Mutations in an antibody Fv designed against a terminase small subunit

The starting design was an antibody Fv modelled against the lysine-rich N-terminal helix of a terminase small subunit and its flanking loops. All structures and outcomes here were computed, not measured, and real binding may differ.

Target: MKNKAKIKKYLLNKIDSSNPVQVEKVDRYLNLLTIFYELDKEIESKGLMVETVNASQIFLKPNPAITEKNKVNTSLLAIEKSLGLNKIDEEPVTRRDLL

Starting design: VH: QVQLQESGPGLVAPSQSLSITCTVSGFSLTTYGVNWVRQPPGKGLEWLGMIYSEGEKEYNSALKSRLSISKDNSKSQVFLKMNSLHTDDTARYYCAREYTGTFGYWGQGTTVTVSS VL: DIVLTQSPASLSASVGETVTITCRASGNINNNVAWYQQKQGKSPQLLVYYASRLADGVPSRFSGSGSGTQYSLKINSLQPDDFGSYYCQHGGDILTFGGGTKLEIK

The predicted pose of the binder on its target:
């Protein structure tokens, strides 16, 4: 995964990095993000539909990595919420950025 | 035994280029980023730029047009190049190991004098 | 870019005194502050990271505190070995140092 160290630094800047539970959540987020990209590579390599052989017949089924990628994405979004990242984006601007 | 050691030219003429090598041991450049910091004689610390473990770079905005940072992971070396030197680029140049914005380990530094 | 304003620029204190050095940021830096000590002729050494955590081997008479835009380094019971310069540092996307504080021990 590209930019892992840069993403980690960004996330630690956005949270209370003196709180070890928050830091551990950042580490788990990055691990899941790595898995997300590995599933993405699987889909790129084998395609959205994969061949399955059953009784001398070839069938096309959705790549199982698509479903797992969606599950990982759901977990990524849950961690982002738990870290309060959306609250930082939604915090009312105090109008100092207009000065 | 984490160690960083800078090696540079000592004396350089104005308008020329500076090249400094940071050789590291006791850790992998694929795990930690390395930052460059300089200190003019009798003055404070000035961050120059960095290279992340994945190879991404950031530079001091005032110096960006003159700076280039690169590395060779297999040789455990990080390189700093600065073009168009001025006499006020005279300083001690440090490399430091970064973890998430904090510098736990520093080299001893190398002095570069820019003079005719 | 975040600007760090460090004060005082210099100070003199006696062994055994307590001193406080401050670092003000031009914007909220979310405790992402480190403090370094630099003794004459030596490389900087990390004292405090994440505003309040002591680096390994740093004596407990050093402490960091603060939040938002205001941060401090406190040195209790000054020792002769504490002479030198002190720098605050923000570890954002662009890294910045404070201007430094020169501490002279009498």
């Amino acid at each position: 995964m590209k930019n892992k160290a840069k993403i980690k630094k960004y996330l630690l800047n956005k949270i209370d990095s003196s709180n070890p539970v928050q830091v551990e959540k950042v580490d788990r987020y990055l691990n899941l993000l790595t898995i997300f990209y590995e599933l993405d590579k699987e889909i790129e390599s084998k395609g959205l539909m994969v061949e399955t052989v059953n009784a001398s017949q070839i069938f096309l089924k959705p790549n199982p990595a698509i479903t797992e990628k969606n599950k990982v994405n759901t977990s990524l979004l849950a961690i982002e919420k738990s870290l309060g990242l959306n609250k930082i984006d939604e915090e009312p601007v105090t109008r100092r950025d207009l000065l | 035994q984490v160690q960083l050691q800078e090696s540079g030219p000592g004396l350089v003429a104005p308008s020329q280029s500076l090249s400094i090598t940071c050789t590291v041991s006791g850790f992998s450049l694929t795990t930690y980023g390395v930052n460059w910091v300089r200190q003019p004689p009798g003055k404070g610390l000035e961050w120059l730029g960095m290279i992340y473990s994945e190879g991404e770079k950031e530079y001091n905005s005032a110096l960006k047009s003159r700076l280039s940072i690169s590395k060779d992971n297999s040789k455990s070396q990080v390189f700093l190049k600065m073009n168009s030197l001025h006499t006020d680029d005279t300083a001690r140049y440090y490399c430091a190991r970064e973890y998430t914005g904090t510098f736990g380990y520093w080299g001893q530094g190398t002095t570069v004098t820019v003079s005719s | 870019d975040i600007v760090l304003t460090q004060s005082p620029a210099s100070l003199s204190a006696s062994v055994g005194e307590t001193v406080t050095i401050t670092c003000r940021a031009s914007g909220n830096i979310n405790n992402n502050v480190a403090w370094y000590q630099q003794k004459q002729g030596k490389s900087p050494q990390l004292l405090v990271y994440y505003a309040s955590r002591l680096a390994d081997g740093v004596p407990s008479r050093f402490s960091g505190s603060g939040s938002g835009t205001q941060y401090s380094l406190k040195i209790n019971s000054l020792q002769p070995d504490d002479f030198g310069s002190y720098y605050c540092q923000h570890g954002g996307d662009i890294l910045t140092f404070g201007g430094g504080t020169k501490l002279e021990i009498k």

Numbering runs sequentially along each chain, not by an antibody scheme. Binder residues are marked heavy or light, and the rest belong to the target. The heavy chain's CDR-H2 lay over N3 to K6 and reached K9, while CDR-H3 met K8, K9 and L12. The light chain touched K9, N13 and S17. Each mutant was built on and compared with the best design so far, called the reference.

The first mutant combined Y to G at heavy position 52 with G to N at light position 91. The tyrosine had rested against A5, K6 and K9 and hydrogen bonded to K9, which the CDR-L3 glycine only grazed. This mutant was predicted to bind more weakly than the reference. It could not be placed reliably, possibly because glycine left the helix without the ring's support.

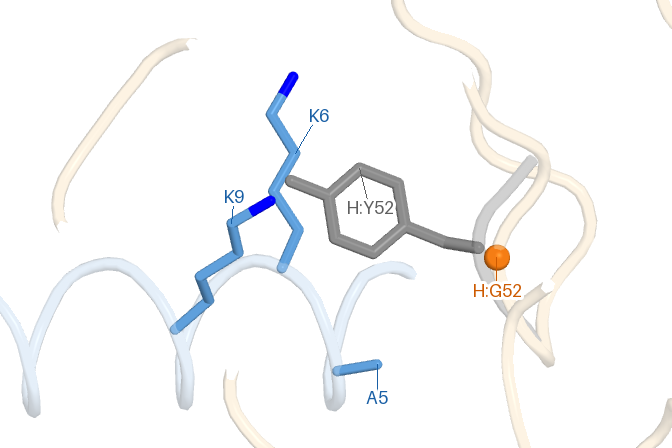
Heavy Y52G laid onto the reference pose by target A5, K6 and K9, with the old side chain gray, the new one orange and target residues blue. Each close-up shows one of several predicted models, with close polar atoms joined by dashes; the discussion ignores those that don't recur across predictions.

The same tyrosine was changed from Y to F at heavy position 52, alongside G to S at heavy position 101, a CDR-H3 site that brushed K9. Following these mutations, predicted binding was reduced, again without a dependable pose. Phenylalanine lacks the hydroxyl for a bond to K9, but serine might equally have crowded that lysine.

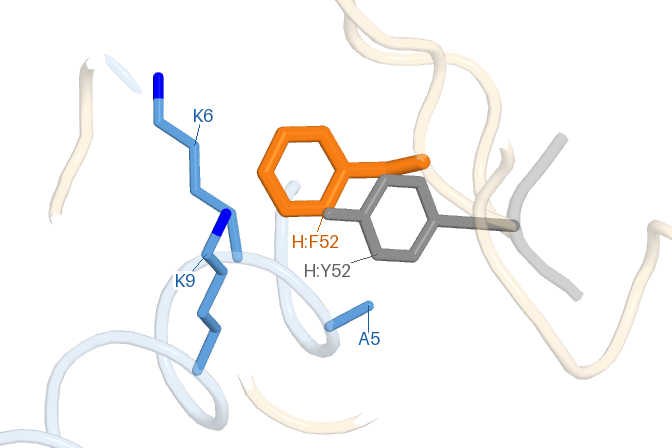
Heavy Y52F with target A5, K6 and K9.

Next came E to T at heavy position 56, which lay against N3, and N to H at light position 30, a CDR-L1 site hydrogen bonded to the N13 backbone. The effect on modelled binding was detrimental. The pose was too uncertain to read, though lost negative charge or a disturbed backbone bond could have contributed.

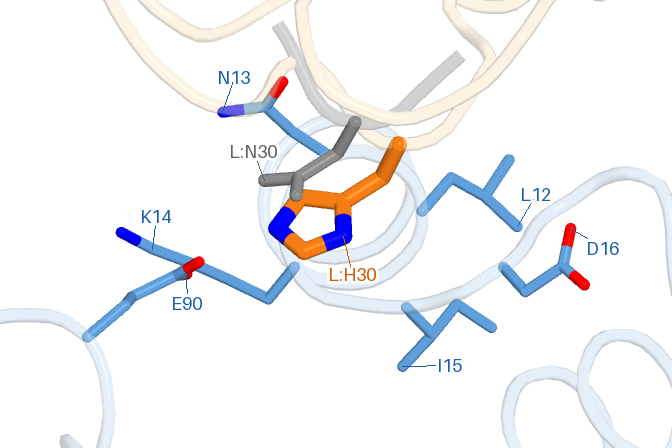
Light N30H near target L12, N13, K14 and I15.

A single mutation, S to P at heavy position 53, replaced a serine that scarcely reached A5. With it introduced, binding was expected to improve, and this mutant became the reference. Proline packed against A5, light N32 settled against N13, and the light G91 backbone hydrogen bonded to N13, although heavy E54 lost its bond to the K4 backbone. The nonpolar ring probably suited the alanine and may have stiffened CDR-H2.

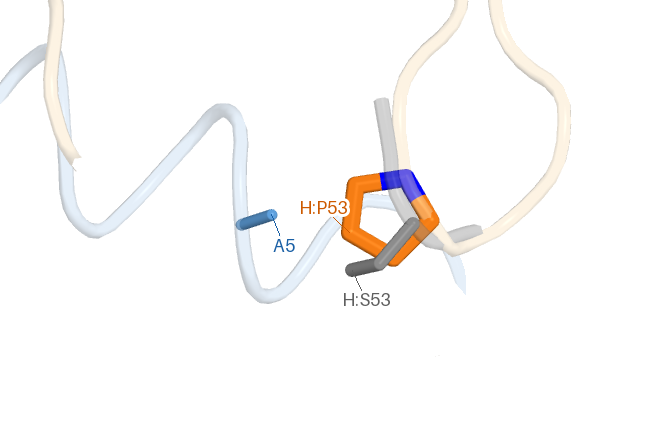
Heavy S53P with target A5.

R to K at light position 53 was paired with D to L at light position 93. The CDR-L2 arginine had bonded to the S17 and S18 backbone and leaned on S18, while the aspartate hardly met K9. Incorporating the pair boosted predicted affinity, and both were retained. Lysine only skimmed S18, but leucine packed against K6, K9 and Y10, and heavy E56 gained a salt bridge to K6. The lysine stems and tyrosine ring plausibly offered leucine a nonpolar patch, though neither mutation was tested alone.

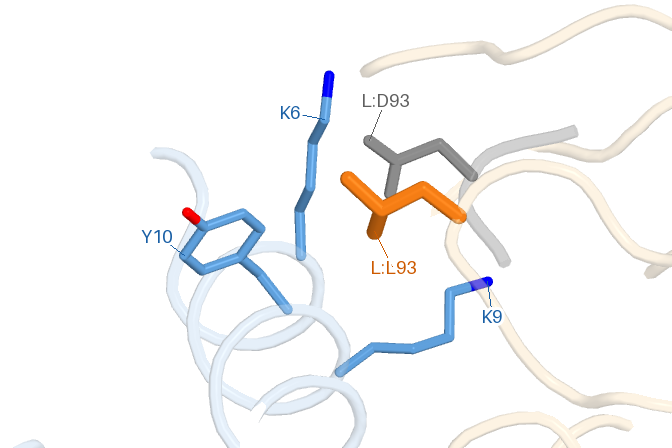
Light D93L with target K6, K9 and Y10.

Another mutant carried T to D at heavy position 100 and N to V at light position 32. Threonine had touched L12, while asparagine had packed against N13 and hydrogen bonded to S17 and the L12 backbone. The computed effect on binding was positive, and both joined the reference. Aspartate lay against K8 and L12 and formed a salt bridge with K8. Valine kept only the N13 contact, and light N30 also packed there. The new charge pair may have outweighed the lost hydrogen bonds.

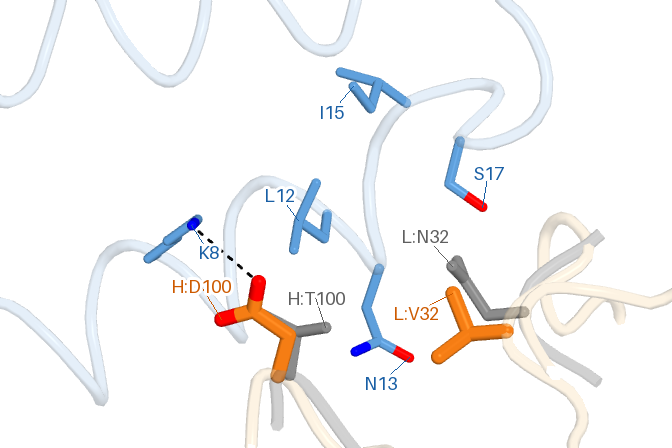
Light N32V and heavy T100D with target K8, L12, N13, I15 and S17.

E to D at heavy position 58, which was salt-bridged to K6, was evaluated with V to L at light position 33, which had no lasting target contact. This mutant was predicted to bind about as strongly as the reference and was not adopted. Light N30 gained a backbone bond to S17, but the mutated sites behaved as before, with the shorter acid still reaching K6.

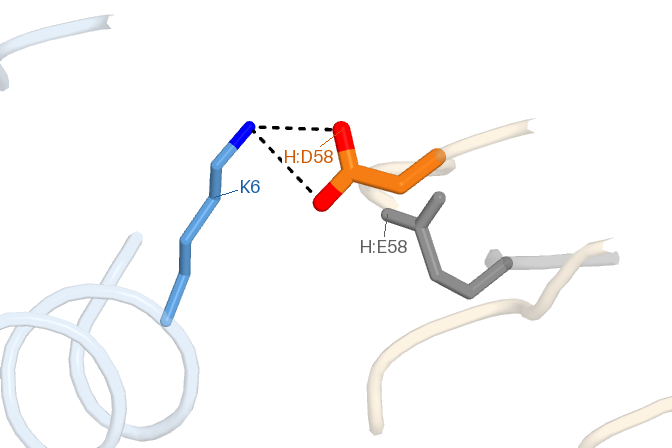
Heavy E58D with target K6.

V to I at light position 32 and L to Q at light position 93 altered the residues lying against N13 and against K6, K9 and Y10, respectively. Following these mutations, modelled binding was reduced. Isoleucine reached L12 as well as N13, and the light G92 backbone bonded to K9. Glutamine touched K6 and bonded to its backbone but left K9 and Y10, suggesting that polar bonds did not repay the lost nonpolar packing.

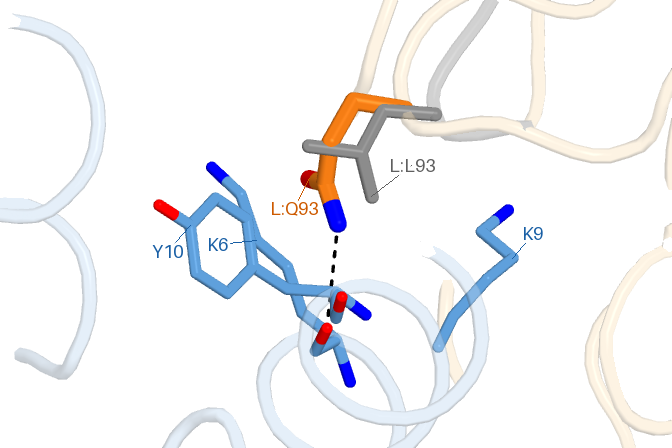
Light L93Q with target K6, K9 and Y10.

G to R at heavy position 101, beside K9, accompanied N to D at light position 30. The asparagine had packed against N13 and I15 and hydrogen bonded to the N13 backbone and, through its own backbone, to S17. The predicted effect on binding was strongly detrimental, and no credible pose emerged. Arginine would bring bulk and like charge to K9, while aspartate cannot donate a side-chain hydrogen bond, so either might have been responsible.

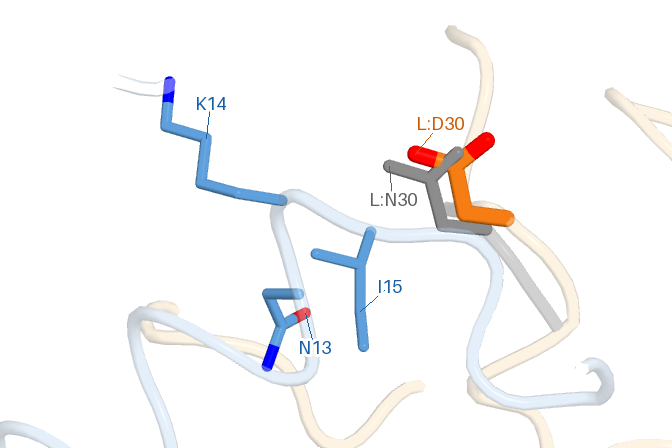
Light N30D laid onto the reference pose by target N13, K14 and I15.

E to D at heavy position 58, the salt-bridge partner of K6, was then tried alone. With it introduced, binding was expected to stay about the same, and the reference stood. The bridge persisted, presumably because the flexible lysine could meet either acid.

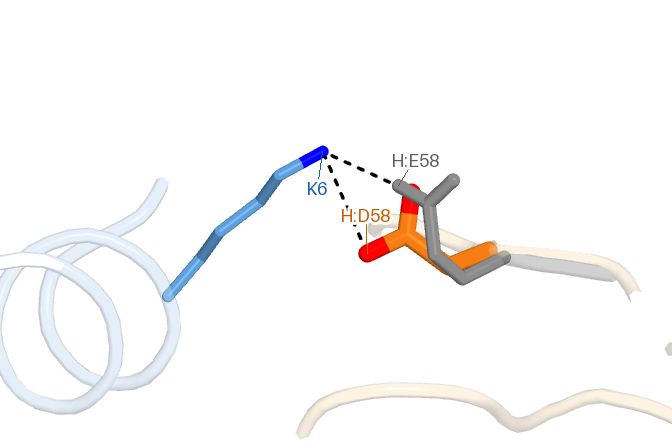
Heavy E58D with target K6.

V to L at light position 33, a site without a steady target contact, was likewise tried alone. Incorporating it left predicted affinity essentially unaltered, and valine was kept. Leucine also stayed clear of the target, which probably explained the result.

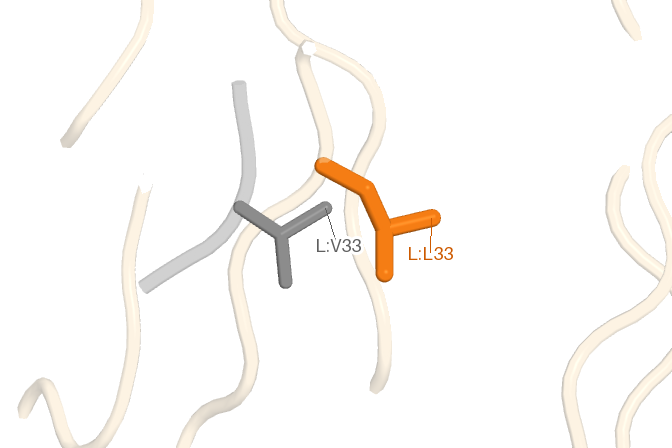
Light V33L, with no target residue close enough to draw.

In CDR-L3, L to Y at light position 93 was combined with L to P at light position 95. The former leucine had covered K6, K9 and Y10, and the latter had brushed K9. The computed effect on binding was negative. Tyrosine packed and hydrogen bonded only with K6, proline made no stable contact, and light N30 stopped packing against N13. The ring may have fitted the patch poorly, or proline may have reshaped the loop.

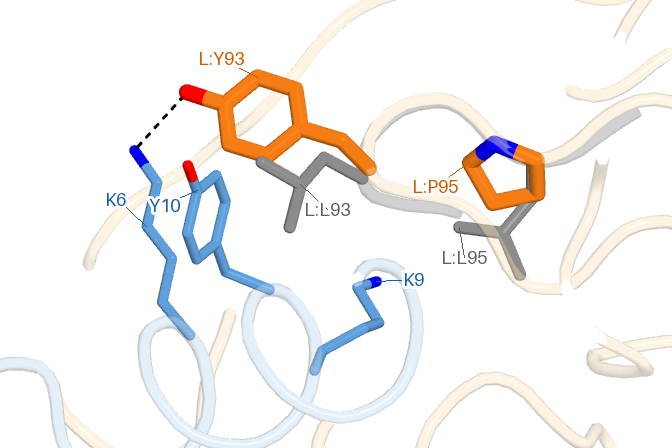
Light L93Y and L95P with target K6, K9 and Y10.

In CDR-H3, E to M at heavy position 98 was evaluated with G to A at heavy position 101. Glutamate had formed a salt bridge with K9, which glycine just touched. This mutant was predicted to bind far more weakly than the reference. Methionine hardly reached K9, whereas alanine pressed against it. Despite new backbone bonds elsewhere, heavy Y99 lost its bond to K8, and light L93 left K9 and Y10. Losing the charge partner of K9, crowding that lysine, or both probably unsettled the interface.

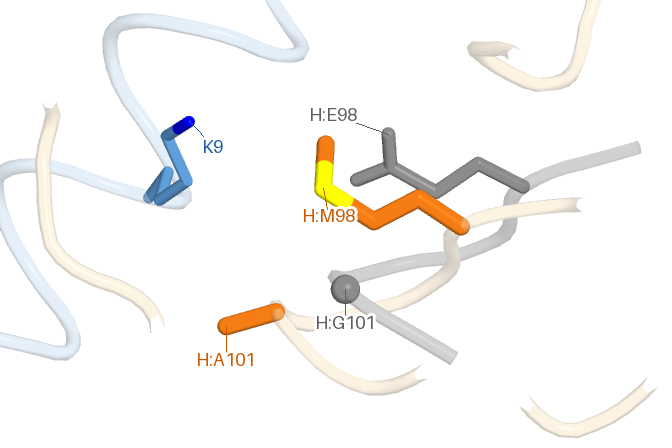
Heavy E98M and G101A with target K9.

N to E at light position 30, which contacted N13, I15 and S17, was paired with L to Q at light position 93, on the patch of K6, K9 and Y10. Following these mutations, predicted binding was sharply reduced. Glutamate lay along N13, K14 and I15 and kept the bond to S17, but lost that to the N13 backbone. Glutamine bonded to the K6 backbone and touched K6 and Y10, leaving K9, which bonded to light G92. The missing hydrogen-bond donor may have compounded poorer nonpolar packing.

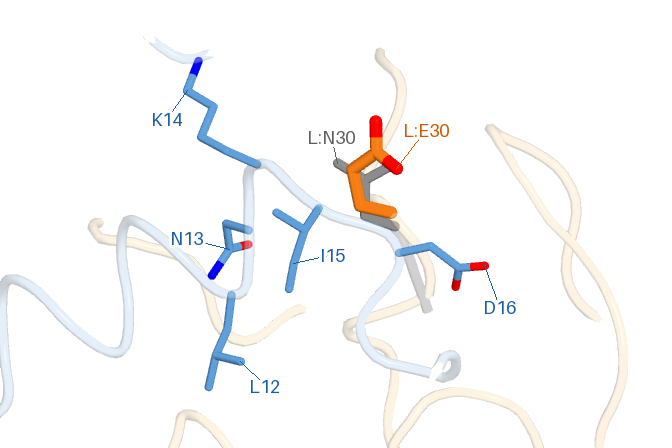
Light N30E with target L12 to D16.

Y to S at heavy position 99 came with L to S at light position 95. Tyrosine had hydrogen bonded to K8, and leucine had grazed K9. The effect on modelled binding was favorable, and both were carried forward. Neither serine held a steady target contact, but heavy E98 now packed against K9. Smaller neighbors may have let it settle, although the contacts did not clearly explain the gain.

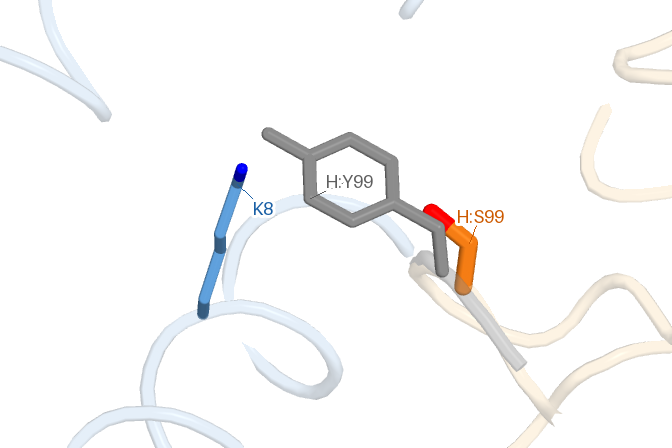
Heavy Y99S with target K8.

This mutant was the best overall, carrying heavy S53P, Y99S and T100D and light N32V, R53K, D93L and L95S. It was predicted to bind far better than the starting design, with moderate confidence in its interface.

Final design: VH: QVQLQESGPGLVAPSQSLSITCTVSGFSLTTYGVNWVRQPPGKGLEWLGMIYPEGEKEYNSALKSRLSISKDNSKSQVFLKMNSLHTDDTARYYCARESDGTFGYWGQGTTVTVSS VL: DIVLTQSPASLSASVGETVTITCRASGNINNVVAWYQQKQGKSPQLLVYYASKLADGVPSRFSGSGSGTQYSLKINSLQPDDFGSYYCQHGGLISTFGGGTKLEIK

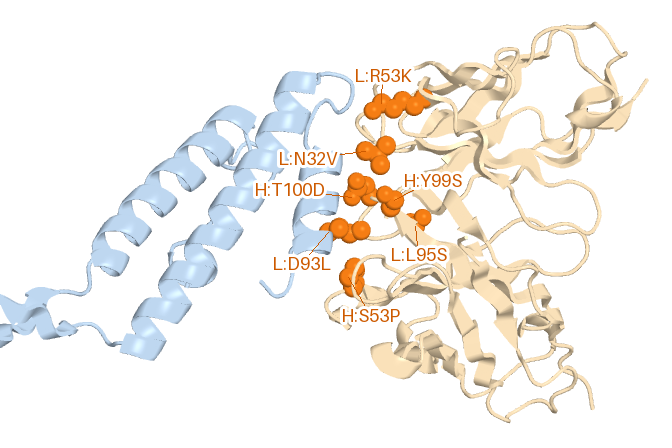
The final complex, with the target pale blue, the binder pale orange and side chains that differ from the start as orange spheres.

The predictions favored acids facing the target's lysines: heavy E56 and either E or D at heavy 58 for K6, heavy D100 for K8, and heavy E98 for K9. They also favored nonpolar packing, with heavy Y52 across the helix and bonded to K9, heavy P53 on A5, and light L93 on K6, K9 and Y10. Around N13, the preferred design had light N30 bonding to the backbone, light V32 packing, and light H90 and G91 adding hydrogen bonds. Small serines were accommodated at heavy 99 and light 95. The predictions disfavored replacing heavy Y52, heavy E98 or light N30, enlarging heavy G101, and putting glutamine or tyrosine at light 93, although each of these cautions rested on paired mutations.